# Substitutions in a minibinder against the Comamonas terminase small subunit

The target is the terminase small subunit from Comamonas.

Target sequence: MNHCRPYEEGETLKDGFDTLDAFTRLHERTGTEDDFLRVSAALNVAMARAADIDQKLVDLIAPSHDVMNALRERYEQTKVMRLTPDEIAPVAEALNYAQTIMDASSPQQMLEAHNTVTRVQAEQARTKAKEKNHAG

Starting minibinder sequence: MDEKDIDRIVEIFKNALYNNGGIFPPDEKEELYEILSKESKEEQILFKKFMFSIFISILLNKDGDEDEDEKIIRKAIKKLS

The predicted pose of the binder on its target:
């Protein structure tokens, strides 16, 4: 087992219920930035892992990625971190797939998926900075 | 899993769903983990998976009947034990 704590076997139950709580706050209440980050991370890592298994699994999670991006953009304007009624089902379904993928994957496989997400996010940040060169 | 533990888990889930807006109070979440730690790791994973799905399904059903939801939750827990 590597040093990464999020994928240790002993924490799977706690991680699952913490993710459920974060989703519920985004659904029933106004969530925090940490709630958004927890749900987004679960979906992104699962999608990266799914890419090594079967593209159809990626396609099952992908609609939730668009939903989470829309939520982020709305939050930047309104400061309200809440899913709309139409957004709830796609995120909930994707989280179910994400939990199944995580439970079926080894800790090393999940660590590699996490590293992939980190690399892609860093590349996207560099690309956006170049395209959106801001004088100030 | 004995009946006392099953009853307590059902109560914790009902409290989250109907008295706390779908959120588990931290002390009840810790109690849930302690109860489930008595089961094998495989059973803990199966519990998480089934209860995650069932909990979300109940949350998405806005016109749900609390008594019917309790029966579903209890039946699922008994199948896992």
């Amino acid at each position: 087992m590597n040093h990464c704590r999020p994928y240790e076997e002993g924490e799977t139950l706690k991680d699952g219920f913490d993710t459920l709580d974060a989703f519920t706050r985004l659904h029933e209440r106004t969530g925090t930035e940490d709630d958004f980050l927890r749900v987004s991370a679960a979906l992104n890592v699962a999608m990266a892992r799914a890419a090594d298994i079967d593209q159809k699994l990626v396609d099952l999670i992908a609609p939730s990625h668009d939903v989470m991006n829309a939520l982020r953009e709305r939050y930047e304007q309104t400061k309200v971190m809440r899913l709309t009624p139409d957004e709830i089902a796609p995120v909930a379904e994707a989280l179910n797939y994400a939990q199944t993928i995580m439970d079926a994957s080894s800790p090393q496989q999940m660590l590699e998926a996490h590293n992939t997400v980190t690399r892609v996010q860093a590349e996207q940040a560099r690309t956006k900075a170049k395209e959106k060169n801001h004088a100030g | 899993m004995d009946e006392k533990d099953i009853d307590r888990i059902v109560e914790i889930f009902k409290n989250a769903l109907y008295n706390n807006g779908g959120i588990f109070p931290p002390d009840e979440k810790e109690e849930l983990y302690e109860i489930l730690s008595k089961e094998s790791k495989e059973e803990q994973i199966l519990f998480k998976k089934f209860m995650f799905s069932i909990f979300i399904s109940i949350l998405l059903n806005k016109d749900g009947d609390e008594d019917e939801d309790e029966k579903i939750i209890r039946k699922a827990i008994k199948k896992l034990s």

All structures and outcomes here are computational predictions, and none has been tested experimentally.

## Step 1: L36E

Leu36, in the binder's second helix, packs against target Leu13. With glutamate in its place, the design is predicted to bind more weakly, so the starting design remains the template for the next substitution. The variant cannot be placed on the target with confidence. A likely reason is that a charged carboxylate is a poor partner for a leucine side chain and is costly to take out of water.

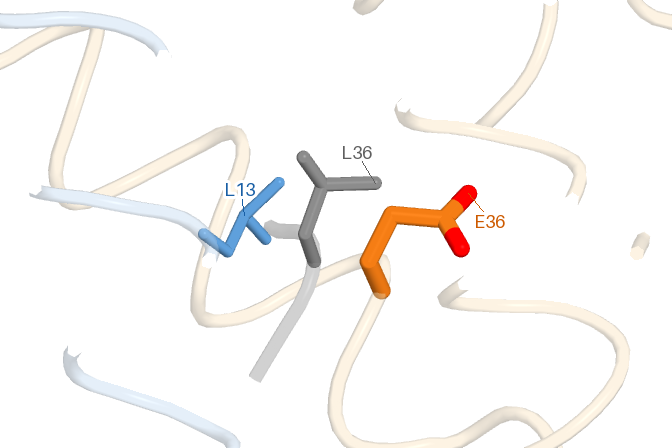
Binder substitution L36E beside target Leu13, with the old side chain in gray, the new one in orange and the target in blue. Only one of the repeated predictions is pictured each time, with dashes for its possible hydrogen bonds; some don't hold up in repeat predictions, and the text doesn't count them.

## Step 2: F52T

Threonine replaces binder Phe52, a third-helix residue that lies across target Gly16, Leu20, Leu95 and Gln99. Predicted affinity falls, and the template is unchanged. No reliable binding arrangement emerges. Threonine is probably too small and too polar to cover this largely nonpolar patch.

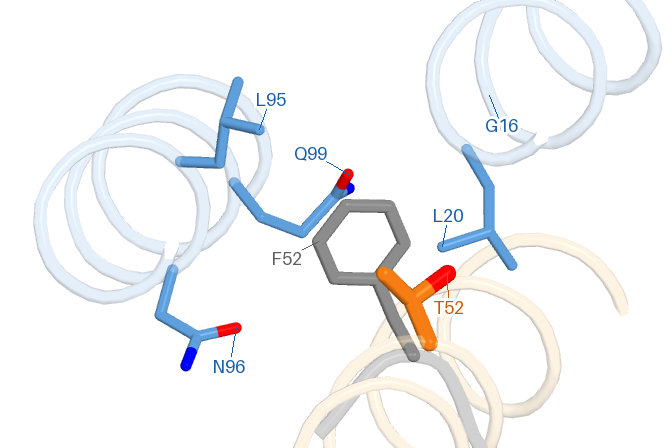
F52T with target Gly16, Leu20, Leu95, Asn96 and Gln99.

## Step 3: F52I

The same Phe52, with its ring against target Gly16, Leu20, Leu95 and Gln99, now becomes isoleucine. This design is predicted to bind more tightly and becomes the template. Ile52 keeps the contacts with Gly16 and Leu20, gives up Leu95 and Gln99, and reaches target Phe17. The position apparently needs hydrophobic bulk but no aromatic ring. Isoleucine branches as threonine does, but is larger and has no hydroxyl to bury.

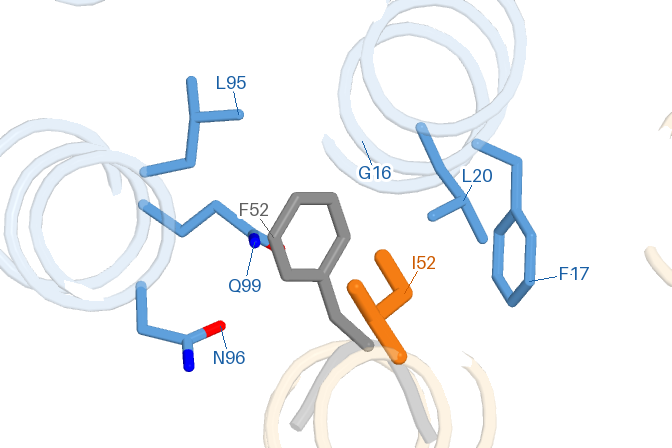
F52I among target Gly16, Phe17, Leu20, Leu95, Asn96 and Gln99.

## Step 4: E30K and K49Y

Binder Glu30, in the second helix, has no lasting contact with the target, while Lys49, in the third, only grazes target Gln99 and Thr100. Together, E30K and K49Y are predicted to destabilize the complex severely, and neither is kept. The modelled placement becomes uncertain. The charge reversal, the bulky ring at the edge of the interface, or both could be responsible.

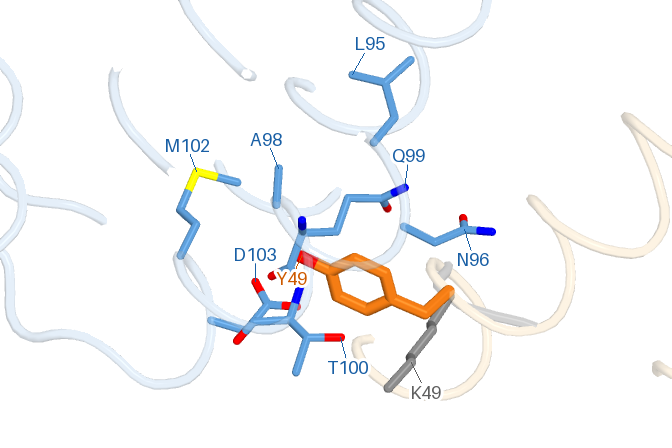
K49Y, overlaid on the template's pose, near target Asn96, Gln99, Thr100 and Asp103.

## Step 5: S53P

Ser53, in the binder's third helix, lies just within reach of target Asn96. Changing it to proline is predicted to be beneficial, and S53P joins the template. Pro53 makes the same marginal contact, so the contacts do not explain the gain. Proline usually disrupts the middle of a helix, which makes this a poor result to generalize from.

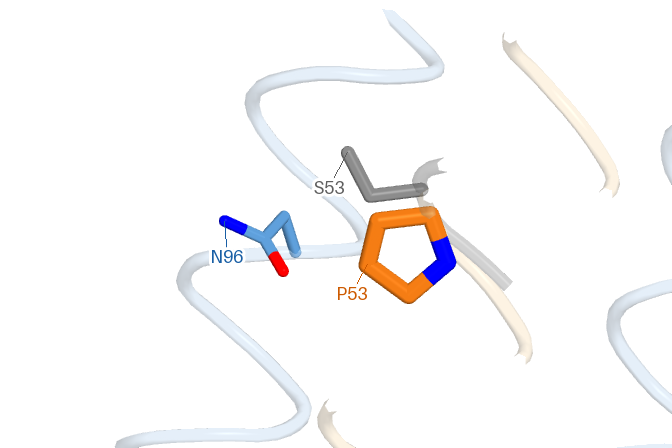
S53P next to target Asn96.

## Step 6: L36W

Tryptophan replaces binder Leu36, which rests on target Leu13. Predicted affinity falls sharply, and the template keeps leucine. The variant has no well-defined position on the target. Since tryptophan is also hydrophobic, size and shape probably matter here as well as polarity, and its double ring may not fit the space beside Leu13.

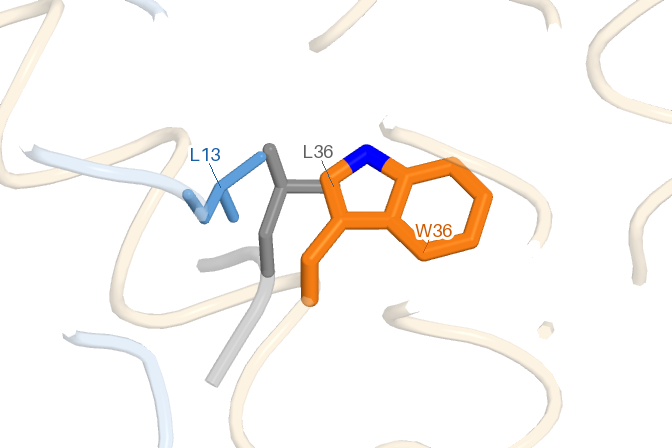
L36W beside target Leu13.

## Step 7: I45V

Binder Ile45, in the third helix, leans against target Asp103. Shortening it to valine is predicted to be roughly neutral, and the template retains isoleucine. Val45 still meets Asp103, which suggests that the extra carbon of isoleucine contributes little.

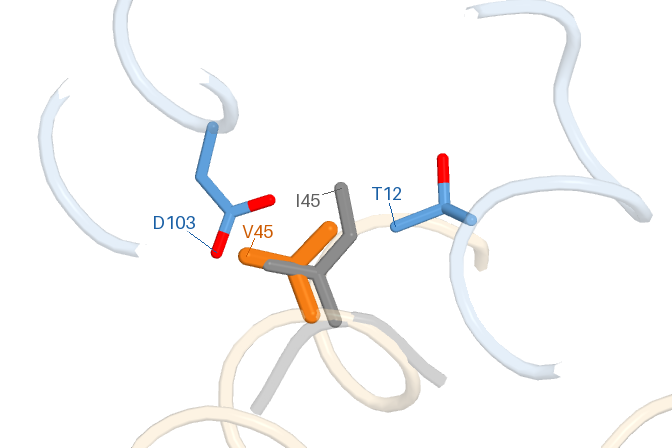
I45V with target Thr12 and Asp103.

## Step 8: Y33F

Tyr33, in the binder's second helix, covers target Leu13, Lys14 and Phe17, and Y33F removes only its hydroxyl. The substitution is predicted to stabilize the complex and is carried forward. Phe33 touches the same residues, while new packing appears between binder Lys29 and target Phe17 and between binder Gln44 and target Leu13. The ring seems to be the useful part, and without the hydroxyl the binder may settle more closely onto this nonpolar surface.

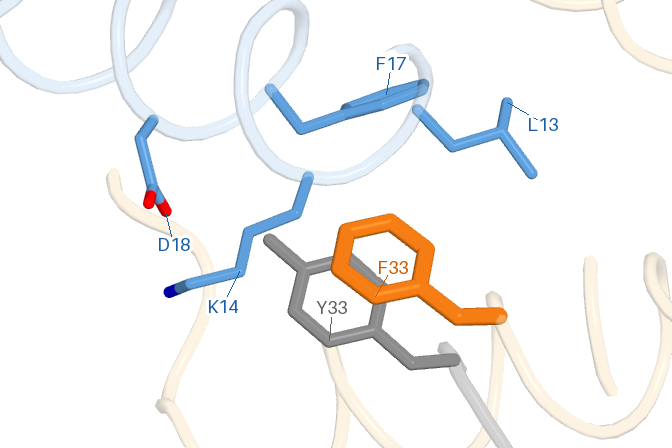
Y33F with target Leu13, Lys14, Phe17 and Asp18.

## Step 9: I23M and L36M

Methionine replaces both Ile23, a binder loop residue lying against target Asp21, Thr24 and Arg25, and Leu36, the partner of target Leu13. The result is inferior by the score and is not adopted. Both methionines keep their predecessors' contacts. Binder Pro53 now packs against target Asn96, but binder Gln44 leaves Leu13. Flexible methionines may cost more to hold in place than branched side chains, though neither substitution can be blamed individually.

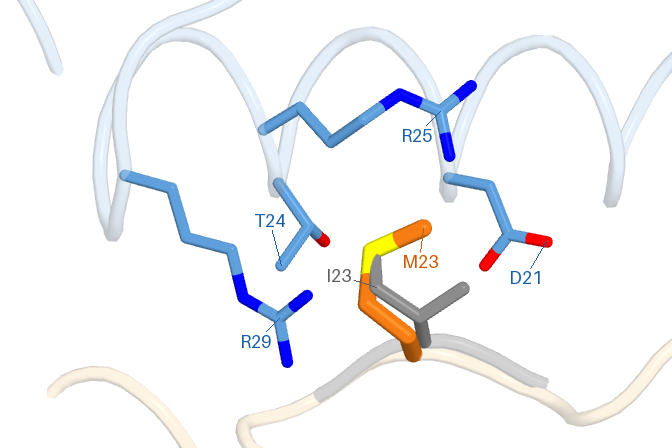
I23M near target Asp21, Thr24, Arg25 and Arg29.

## Step 10: F55H and E66K

Phe55, in the binder's third helix, contacts target Leu20, whereas Glu66, in its fourth helix, has no consistent target partner. With F55H and E66K together, predicted affinity rises, and both enter the template. His55 still sits against Leu20, and Lys66 gains no stable contact. A smaller, more polar ring may suit position 55, or the added positive charge may complement the acidic residues of the target site from a distance. The contacts do not show which substitution helps.

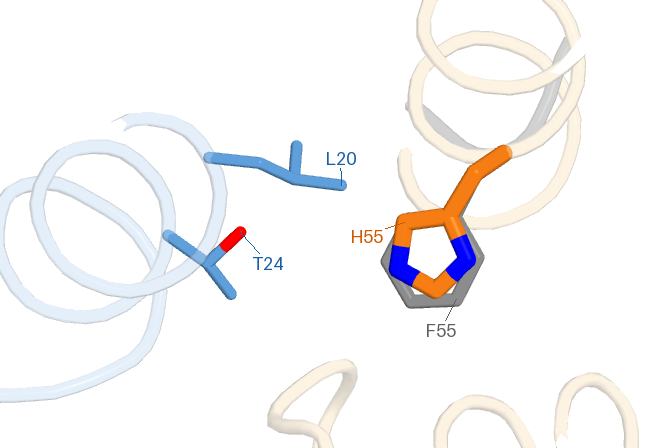
F55H with target Leu20 and Thr24.

## Step 11: H55W

Binder His55, resting against target Leu20, is enlarged to tryptophan. The design is predicted to bind much more weakly, so histidine stays. Trp55 still reaches Leu20, but binder Lys29, Gln44 and Ile45 lose their packing against target Phe17, Leu13 and Asp103, respectively, while binder Lys49 picks up Asp103. These scattered changes suggest that the larger ring alters how the whole binder is seated.

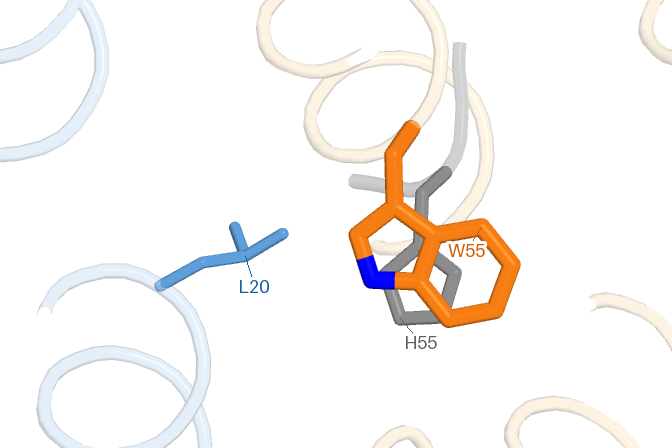
H55W beside target Leu20.

## Step 12: K62H

In the template, binder loop residue Lys62 forms a salt bridge with target Glu28. Exchanging it for histidine is predicted to be deleterious, and lysine is retained. His62 makes no persistent target contact, although binder Leu60 gains one with target His27. Histidine is shorter than lysine and mostly uncharged at neutral pH, so the lost salt bridge is the likely cause.

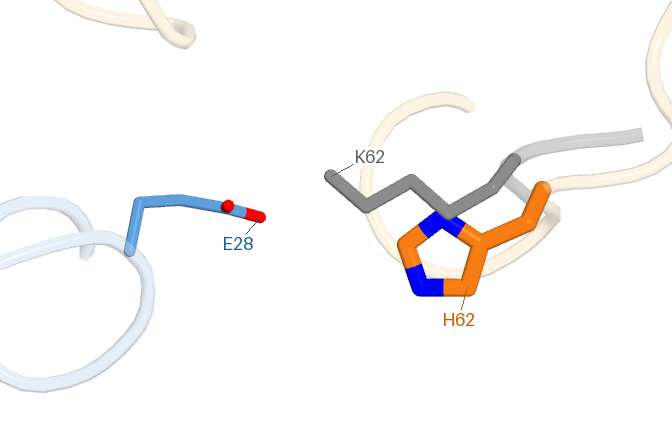
K62H with target Glu28.

## Step 13: K41H and I45Y

Both substitutions lie in the binder's third helix, where Lys41 brushes target Glu9 and Gly10 and Ile45 contacts target Asp103. The pair is predicted to destabilize the complex, leaving the template as it is. His41 has no regular partner, and Tyr45 remains against Asp103. Elsewhere, binder Phe24 loses its packing with target Asp21, and binder Leu59 meets target His27. Removing a positive charge near Glu9 or adding a large ring at position 45 could each account for the result.

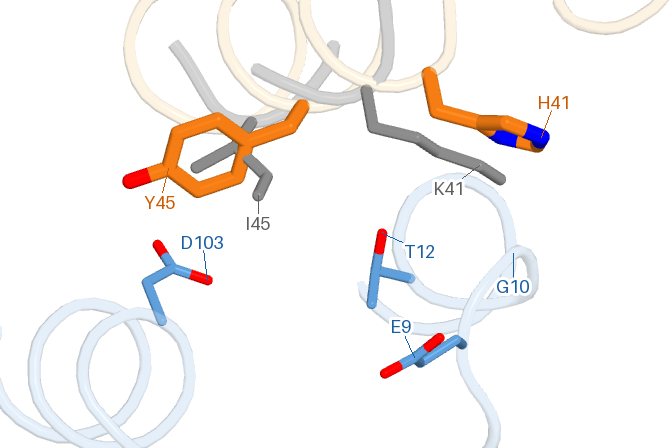
K41H and I45Y with target Glu9, Gly10, Thr12 and Asp103.

## Step 14: I45L

Binder Ile45, still against target Asp103, changes to its isomer leucine. Predicted affinity is about the same, and the substitution is not carried forward. Leu45 contacts target Thr12 instead, and the hydrogen bond from binder Lys48 to target Gln99 disappears. Taken with step 7, this suggests that position 45 accepts aliphatic side chains of several shapes.

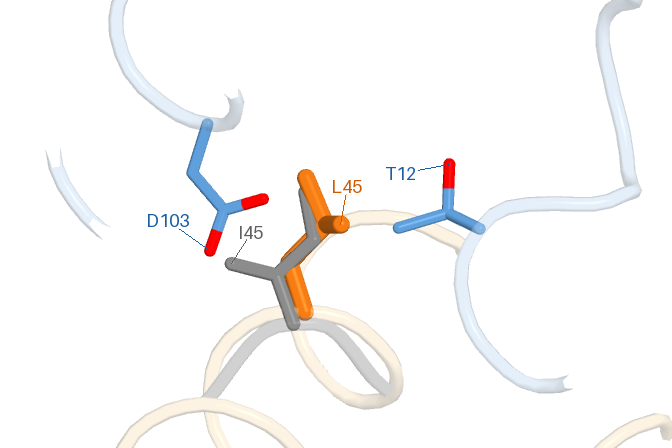
I45L with target Thr12 and Asp103.

## Step 15: L32K

Lysine replaces Leu32, which packs against target Phe17 from the binder's second helix. This is predicted to be strongly deleterious, and the template keeps leucine. No dependable model of the complex results. The substitution probably pushes a charge into the nonpolar cluster around Phe17, which may also disturb the binder's own packing.

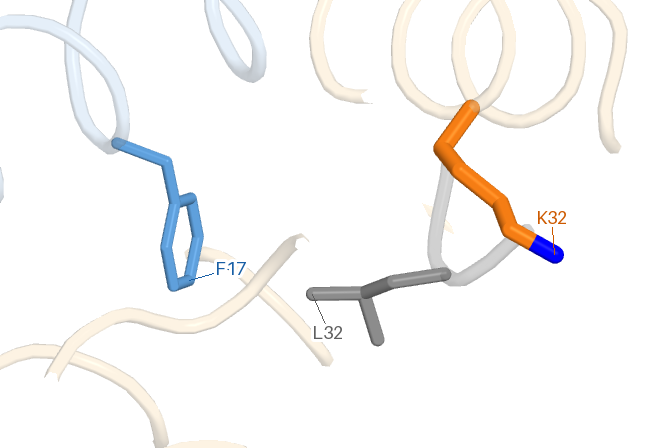
L32K, overlaid on the template's pose, beside target Phe17.

## Step 16: F47S

Binder Phe47 meets target Phe17 from the third helix. With serine there, the design is far inferior by the score and is set aside. Its position on the target is too uncertain to assign contacts. Trading a large ring for a small polar group probably leaves a cavity in the same cluster.

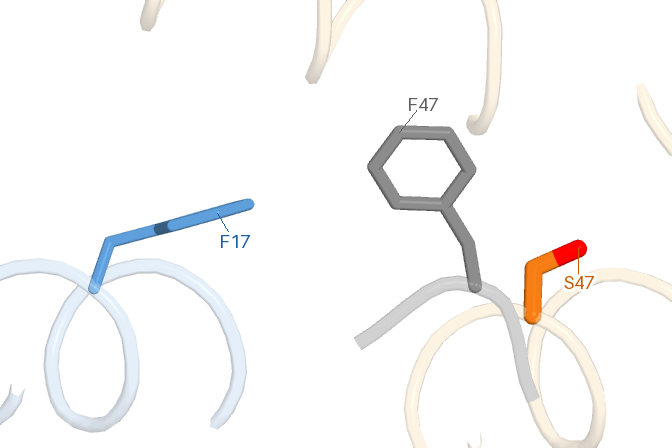
F47S beside target Phe17.

## Step 17: K48S

Lys48, in the binder's third helix, lies along target Gln99, hydrogen-bonds to it, and forms a salt bridge with target Asp103. The serine variant is predicted to bind more weakly, so the template keeps lysine. Ser48 makes only glancing contact with target Thr12, Leu13, Phe17 and Gln99. It appears to lack the reach and the charge needed to replace lysine's interactions.

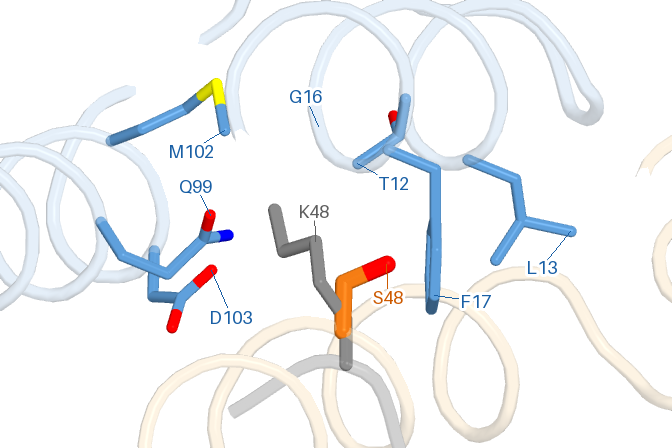
K48S among target Thr12, Leu13, Phe17, Gln99 and Asp103.

## The final design

The best design is the template established in step 10, which carries Y33F, F52I, S53P, F55H and E66K. It is far superior to the starting design by the score, and its interface is predicted with confidence.

Final sequence: MDEKDIDRIVEIFKNALYNNGGIFPPDEKEELFEILSKESKEEQILFKKFMIPIHISILLNKDGDKDEDEKIIRKAIKKLS

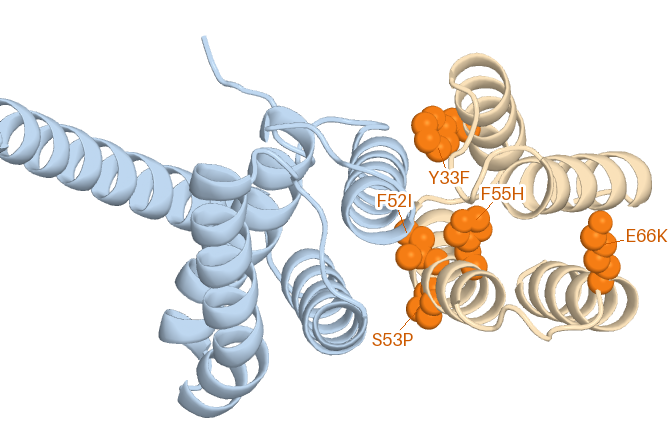
The whole final complex, with the target in pale blue, the binder in pale orange and the side chains that differ from the start as orange spheres.

## What this target wants from a binder

The predictions favor a closely fitted hydrophobic surface over target Leu13, Phe17 and Leu20. Phe17 is its center, surrounded by binder Phe13, Phe24, Leu32, Phe33, Phe47 and Ile52. Among the side chains tried, the preferred ones are leucine at binder positions 32 and 36, phenylalanine at 33 and 47, and isoleucine at 52. At 55, histidine fares much better than tryptophan, though its advantage over phenylalanine cannot be separated from E66K. Position 45 tolerates isoleucine, valine or leucine, and proline is favored at 53 for no evident reason.

Around this patch, the predictions favor long, positively charged side chains facing the target's acidic residues: binder Lys48 with target Asp103, and binder Lys62 with target Glu28. The modelled complex also has salt bridges from binder Lys29 to target Asp18 and Asp21, and backbone hydrogen bonds linking binder Asn20 and Phe24 to target Arg29 and Asp21, although no step substitutes these residues.

The predictions argue against putting charged or small polar residues at binder positions 32, 36, 47 and 52, placing tryptophan at 36 or 55, and removing the lysines at 48 and 62.